The target was the autoproteolytic subunit of bacterial DNA polymerase V, an error-prone enzyme that copies past DNA damage.

Target sequence: MTINYLGLISASDLPASFTKFFVEPVSVGFPSPANDYLESPIDLNKYLIKNGAATFLVRVSGDSMLNANIADQAILIVDRSLKPKHGSIVVASLDGDFVCKRLQLKPRLCLLPENPKYEPIYIQHGQDLDIMGTVTAAINKFE

Starting binder, a 93-residue minibinder: SEFAEVFVALNEYLIAMQNGAKPNDELVKELLDRFKKAAEKNKSKFTDKMKKQAELLISLFEKILKLTSKKEKIKVHMYLVFKFKEFLADVNN

This is the structural model for those sequences.
């Protein structure tokens, strides 16, 4: 698995530009009785980003998290202000290599893939593990 | 701020390297120098935590300059950017 850095969200605000693709709700067929909800644009940055000052964007390569709905080339939203818990998906540096895995704290510390093709990474004495942030969302692009 | 300007340049350079740009150690040396000067100017305002963070950042800059592999430079540079953002949050508090 390879992690590529994509950028930061500004400390004061989300990026000003917002693609028109995401400003309109996607509806199949008919307007709902609650038209105000369907007619309101979604600010995708506000929807996805809770703490822009603490948030990074990265791209993953590989499929070790596929069963967590993180596909190859997914964009991860990584929030450093969230304390990772047992079961959190994290971006971590392990001996200088960046990985995205599910954090297991119990019964022992390890980094779990979400794909049976891959083995758990049990943290050995002397390994340098640094959790860089909690993954709060993944964006899978199909085109 | 001076720290924010260094961070923005580091961020842009990391993205450029991932997108095919050649390593530019002269830029890294310049940014390290600017960081050291800014840290010296603000030294009296640093907590013990911030002093340790600054030492770590300097060591990461220096590690990047010692490496010869672009791939290894990018790994350390990404770690530097993550840790630098943490430092900026403490400076702005």
């Amino acid at each position: 698995m390879t992690i590529n850095y994509l950028g930061l969200i500004s400390a004061s605000d989300l990026p000003a530009s917002f693609t028109k693709f995401f400003v309109e709700p996607v509806s199949v067929g008919f307007p709902s009785p609650a038209n105000d909800y369907l007619e309101s644009p979604i600010d995708l940055n506000k929807y996805l980003i809770k703490n822009g000052a603490a948030t990074f964007l990265v791209r993953v390569s590989g499929d070790s998290m596929l069963n967590a709905n993180i596909a190859d080339q997914a964009i991860l939203i990584v929030d450093r202000s969230l304390k990772p818990k047992h079961g959190s998906i994290v971006v971590a540096s392990l001996d200088g290599d960046f990985v995205c895995k599910r954090l297991q704290l119990k019964p022992r510390l390890c980094l779990l893939p979400e794909n049976p093709k891959y083995e758990p990474i049990y943290i050995q004495h002397g390994q340098d593990l640094d959790i860089m942030g909690t993954v709060t969302a993944a964006i899978n692009k199909f085109e | 701020s001076e720290f924010a300007e260094v961070f923005v340049a580091l961020n842009e350079y990391l993205i450029a390297m991932q997108n095919g740009a050649k390593p530019n150690d002269e830029l890294v040396k310049e940014l390290l120098d600017r960081f050291k000067k800014a840290a010296e100017k603000n030294k009296s305002k640093f907590t013990d935590k911030m002093k340790k963070q600054a030492e770590l950042l300097i060591s990461l800059f220096e590690k990047i300059l010692k490496l010869t592999s672009k791939k290894e430079k990018i790994k350390v540079h990404m770690y530097l950017v993550f840790k630098f953002k943490e430092f900026l949050a403490d400076v702005n508090n």

The target's site combined an N-terminal strand (Ile3 to Leu8) with a hydrophobic patch (Phe56, Phe98, Met132) bordered by Arg80, Asp97 and Asp130. Binder helix 1 lay against the strand, while helix 4 covered the patch. All structures and binding changes here were computed from modelled interfaces rather than measured. Each trial started from the best design so far, called the reference.

## Trial 1: N11E

Predicted affinity was higher with N11E in helix 1. Like asparagine, the glutamate lay against target Tyr5 and hydrogen-bonded to it, but it also reached the backbone of target Leu8. That added hydrogen bond probably explained the gain, and the swap was kept.

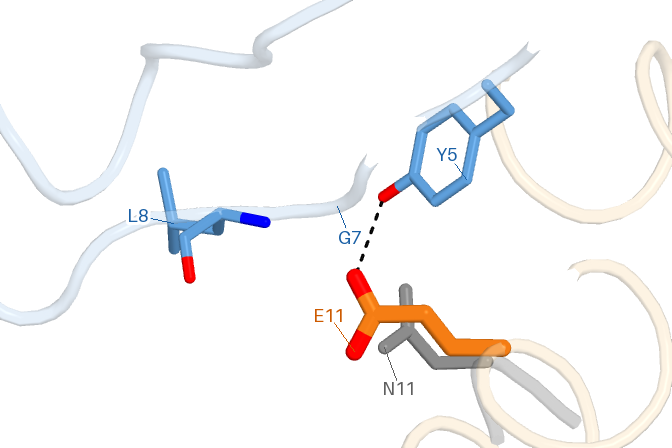
N11E beside target Tyr5, Gly7 and Leu8, with the old side chain gray, the new one orange and target residues blue. Each close-up shows one of several predicted models, with close polar atoms joined by dashes; the text follows the consensus of the predictions, so the two can differ.

## Trial 2: Y79H

Y79H in helix 4 was computed to be unfavorable. The tyrosine had contacted target Ser93, Phe98, Asp130 and Met132, with a hydrogen bond to Asp130. Histidine retained only Phe98, apparently too short to span this surface.

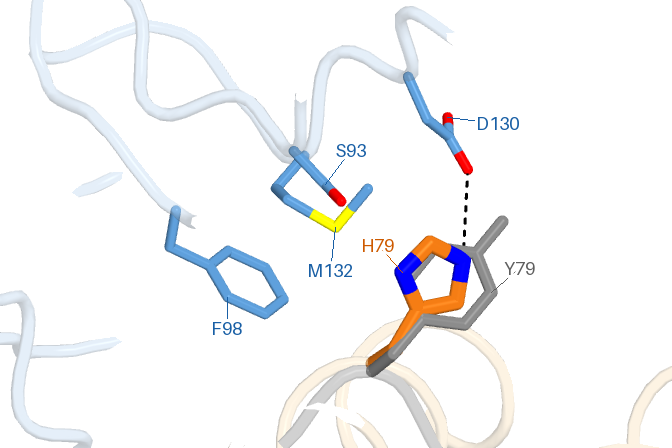
Y79H with target Ser93, Phe98, Asp130 and Met132.

## Trial 3: E11I, I15M, Q18I

Together, E11I, I15M and Q18I were predicted to destabilize the complex greatly. All three helix 1 positions had touched target Tyr5, and the variant could not be placed reliably. Isoleucine cannot make the side-chain hydrogen bonds that binder Glu11 and Gln18 had formed with the strand, a plausible cost, though no swap was isolated.

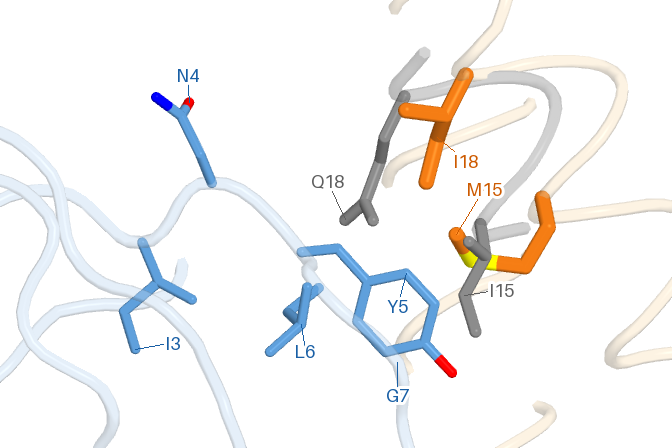
Q18I and I15M along target Ile3 to Gly7.

## Trial 4: I15F, M78A, F82D

Predicted affinity was far lower with I15F, M78A and F82D, and the binding geometry became uncertain. Binder Met78 had bridged the target's strand and Phe98, while binder Phe82 had covered the hydrophobic patch. Shrinking the first and charging the second likely undermined that packing, and a bulkier residue 15 may have crowded target Tyr5.

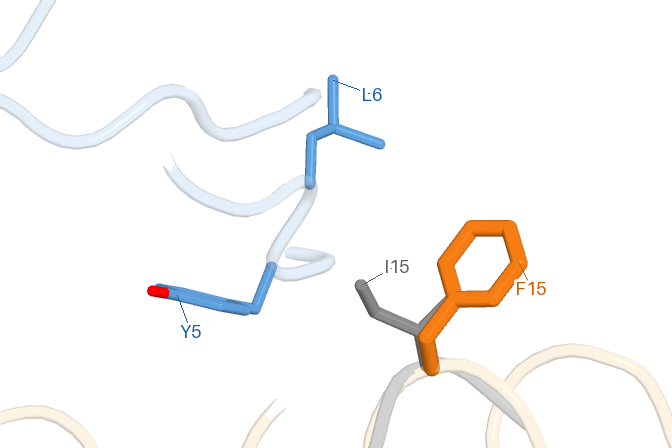
I15F near target Tyr5 and Leu6, with the variant overlaid on the reference pose.

## Trial 5: M78L, F82Y

The predicted effect of M78L with F82Y was strongly negative, and no dependable pose emerged. Both helix 4 swaps were conservative, but leucine branches where methionine is slender, and tyrosine adds a hydroxyl. The surface around target Phe98 may therefore be sensitive to shape as well as hydrophobicity.

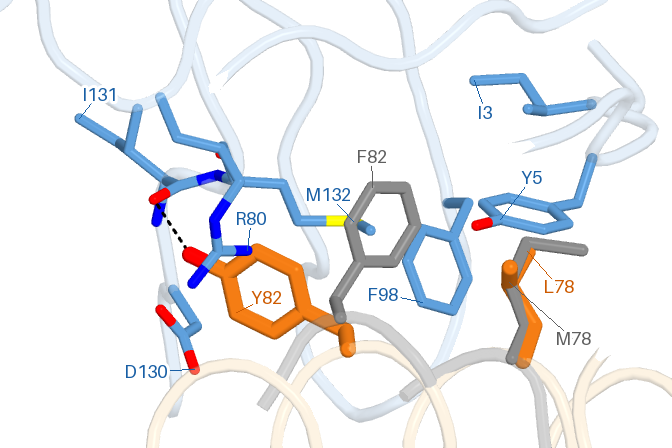
F82Y and M78L among target Ile3, Tyr5, Arg80, Phe98, Asp130 and Met132.

## Trial 6: E11L, M78Y

Pairing E11L with M78Y was computed to be highly unfavorable. Without a trustworthy pose, the cause could only be inferred: leucine could not replace binder Glu11's hydrogen bonds, and a rigid ring might not fit where binder Met78 had met target Tyr5 and Phe98.

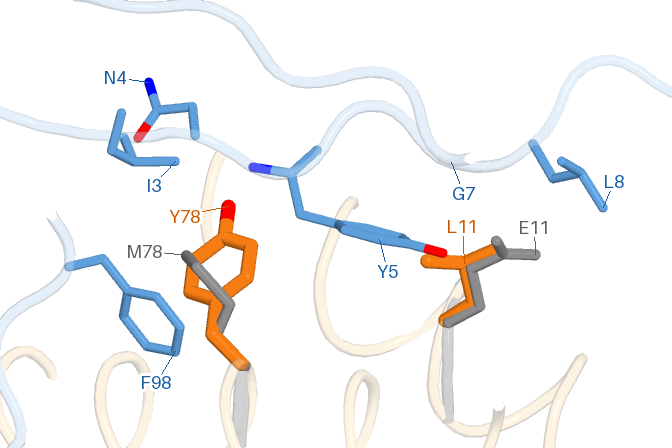
M78Y and E11L overlaid on the reference pose, near target Ile3, Tyr5, Leu8 and Phe98.

## Trial 7: I15V, M78H, K83N

I15V, M78H and K83N gave much lower predicted affinity, leaving the binder's placement unresolved. The swaps shortened a side chain beside target Tyr5, put a polar ring at a hydrophobic contact, and removed the charge paired with target Asp130. Any of these could have contributed.

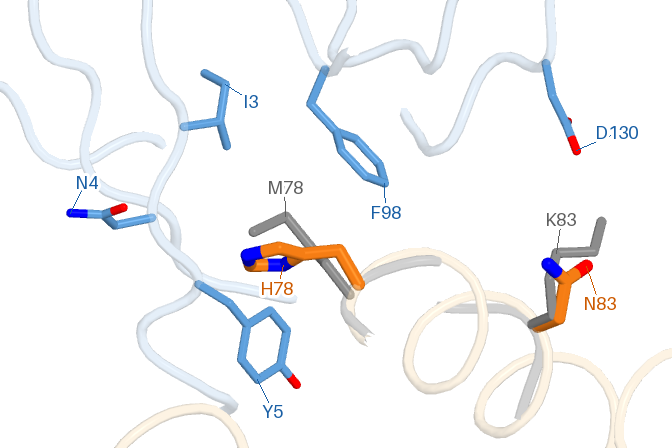
M78H and K83N overlaid on the reference pose, near target Ile3, Tyr5, Phe98 and Asp130.

## Trial 8: K83N

On its own, K83N was predicted to destabilize the complex. The salt bridge to target Asp130 disappeared, and asparagine only grazed target Arg80. Packing also shifted: among other changes, binder Phe7 gained target Leu8, while binder Met78 lost target Ile3 and Tyr5. The lysine may thus have helped position helix 4. The loss was smaller than in trial 7, suggesting that the other swaps there added harm.

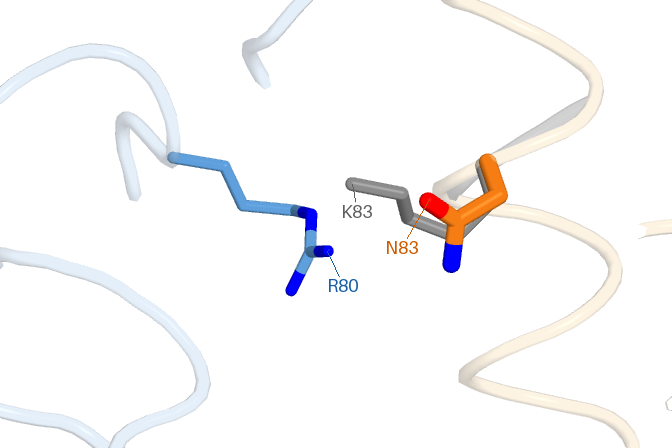
K83N near target Arg80, with the old binder overlaid on the new pose.

## Trial 9: E11R

E11R had a negative predicted effect. Arginine gave up the hydrogen bonds to target Tyr5 and Leu8 and merely brushed target Asp13. The strand appeared to suit a hydrogen-bond acceptor here, which both asparagine and glutamate could supply.

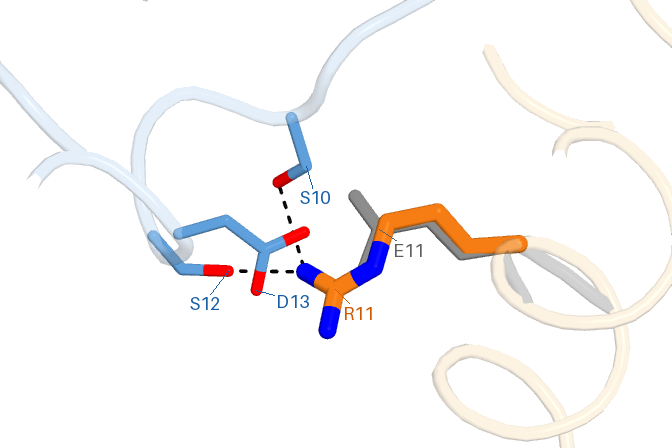
E11R near target Ser10, Ser12 and Asp13, with the old binder overlaid on the new pose.

## Trial 10: K22P

Predicted affinity was essentially unchanged by K22P. Neither residue at this binder loop position engaged the target consistently, although binder Phe7 picked up a contact with target Leu8. The swap was not retained.

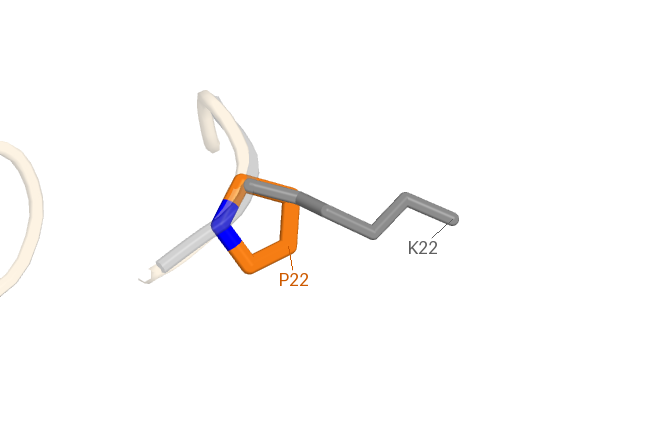
K22P, with no target residue close enough to draw.

## Trial 11: V91I

V91I, near the end of helix 4, was computed to be about neutral. Neither side chain made lasting contact with the target, so the extra carbon presumably had little to act on. The reference still carried only N11E.

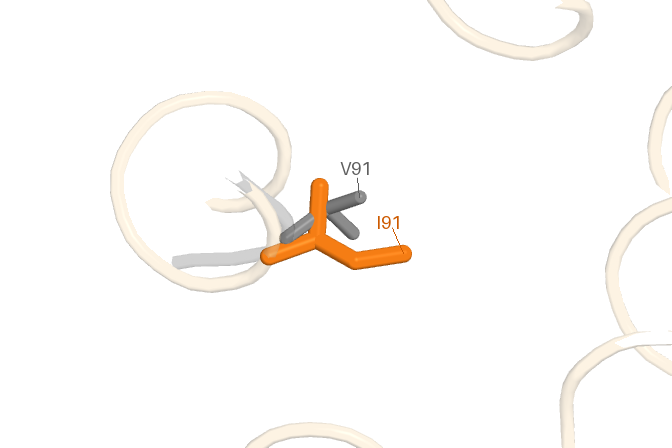
V91I, with no target residue within drawing range.

## Trial 12: Q18H, F82M

Combining Q18H and F82M lowered predicted affinity. Histidine preserved the contacts with target Asn4 and Tyr5, including the backbone hydrogen bond, and methionine still covered target Phe56, Phe98 and Met132. The contacts did not explain the loss.

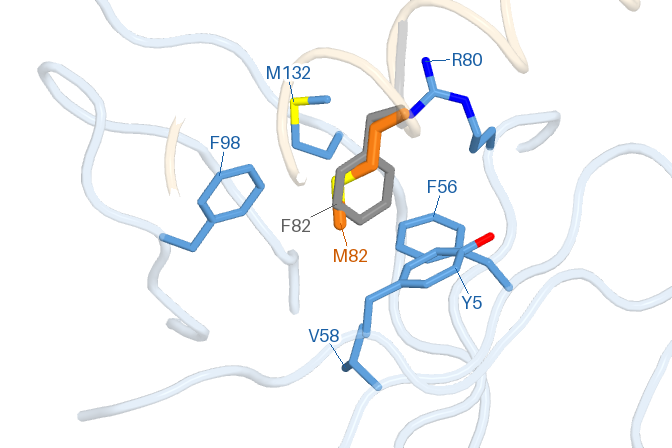
F82M among target Tyr5, Phe56, Val58, Arg80, Phe98 and Met132.

## Trial 13: A4D, E12S, K85A

A4D, E12S and K85A were predicted to stabilize the complex greatly. The two helix 1 positions had no persistent target contact before or after. In helix 4, Ala85 lost the lysine's hydrogen bond to the backbone of target Ala53 but stayed against target Phe56, and its own backbone now hydrogen-bonded to target Arg80. Removing a long, positive side chain may have let that arginine approach, though the credit could not be assigned to one swap. All three entered the reference.

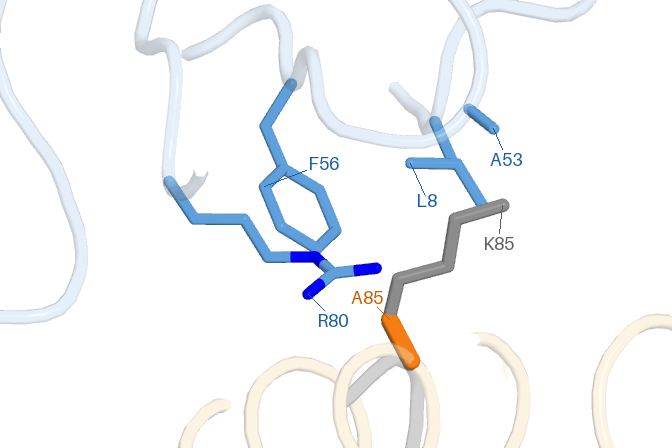
K85A with target Leu8, Ala53, Phe56 and Arg80.

## Trial 14: K75R, Y79V, E86W

The helix 4 swaps K75R, Y79V and E86W had a strongly negative predicted effect. Binder Arg75 kept the salt bridge to target Asp97, and binder Trp86 rested against target Arg80, which the glutamate had only skimmed. Valine at 79 reached only target Phe98, echoing trial 2 and making the missing tyrosine a likely, unproven cause.

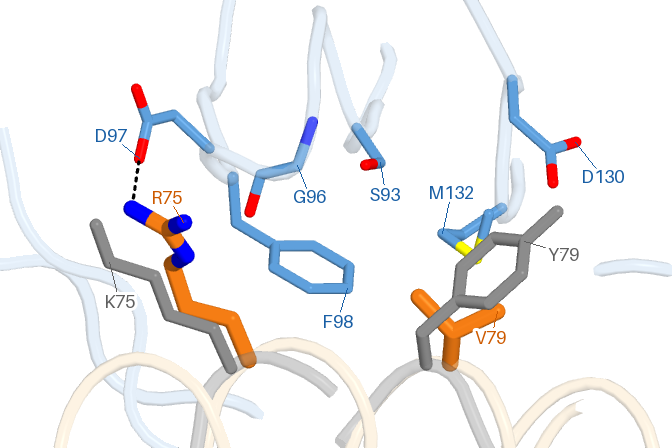
Y79V and K75R with target Ser93, Asp97, Phe98, Asp130 and Met132.

## Trial 15: E5N, Y13E

E5N with Y13E was computed to be favorable, and both were carried forward. Neither helix 1 position held a steady contact with the target in either design, so the contacts offered no explanation.

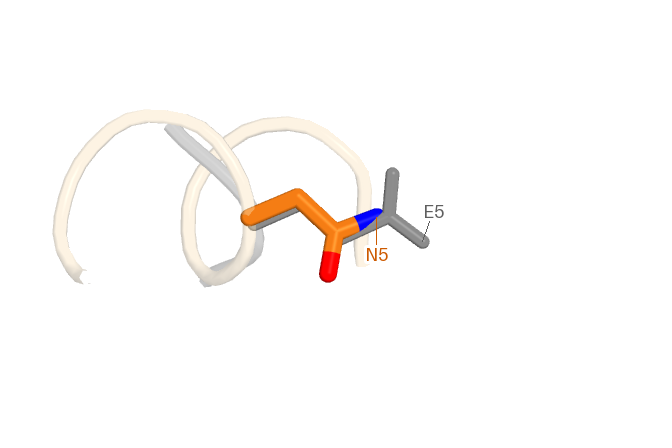
E5N, with no target residue near enough to show.

## Trial 16: L14F

With L14F in helix 1, predicted affinity was lower. Phenylalanine touched target Tyr5 as leucine had, but binder Met78 lost that tyrosine while binder Phe82 gained it. The larger ring may have disturbed the shared packing.

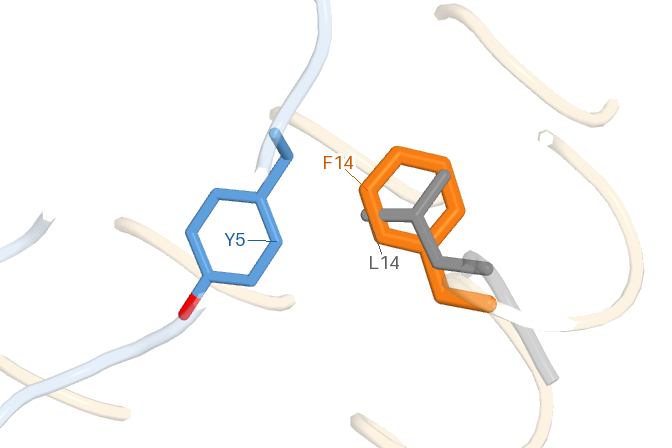
L14F beside target Tyr5.

## Trial 17: Q18S

Q18S was predicted to destabilize the complex. Glutamine had lain against target Asn4 and Tyr5 and hydrogen-bonded to the latter's backbone. Serine, probably too short, sustained none of this, and binder Ile15 also lost target Tyr5.

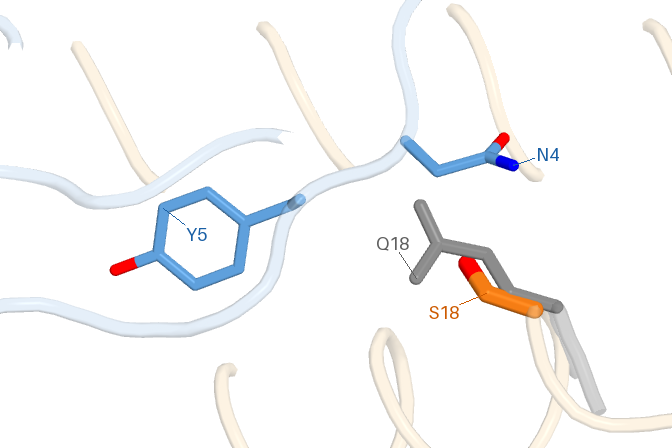
Q18S beside target Asn4 and Tyr5.

## Final design

The best design came from trial 15 and carried A4D, E5N, N11E, E12S, Y13E and K85A. Its predicted affinity was far higher than the starting binder's, and its interface was modelled with confidence.

Final sequence: SEFDNVFVALESELIAMQNGAKPNDELVKELLDRFKKAAEKNKSKFTDKMKKQAELLISLFEKILKLTSKKEKIKVHMYLVFKFAEFLADVNN

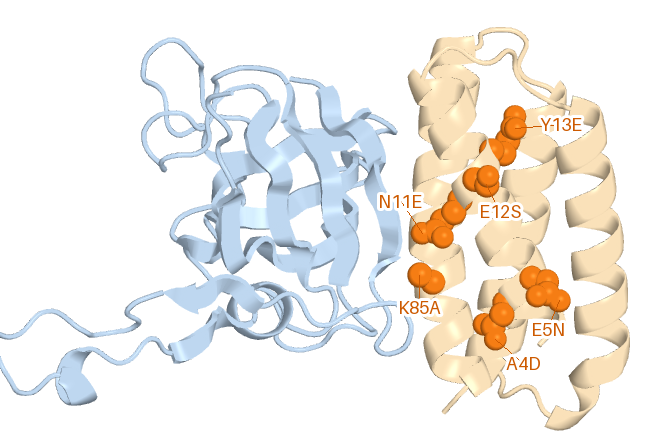
The final complex, with the target pale blue, the binder pale orange and side chains that differ from the start as orange spheres.

## What the predictions favored

Along the target's strand, the predictions favored polar side chains long enough to reach its backbone, namely binder Glu11 and Gln18, with aliphatic binder Leu14 and Ile15 against target Tyr5. Over the hydrophobic patch they favored binder Tyr79, with its reach and hydroxyl, alongside flexible Met78 and aromatic Phe82, although those last two were only changed in combinations. At the rim, binder Lys75 and Lys83 paired with target Asp97 and Asp130, and a small residue at binder position 85 appeared to suit target Arg80.

The predictions disfavored shortening binder residues 18, 79 or 83, placing arginine at 11, and enlarging 14 to phenylalanine. Every combination that replaced binder Met78 or Phe82 also lowered predicted affinity, even when the swaps were conservative.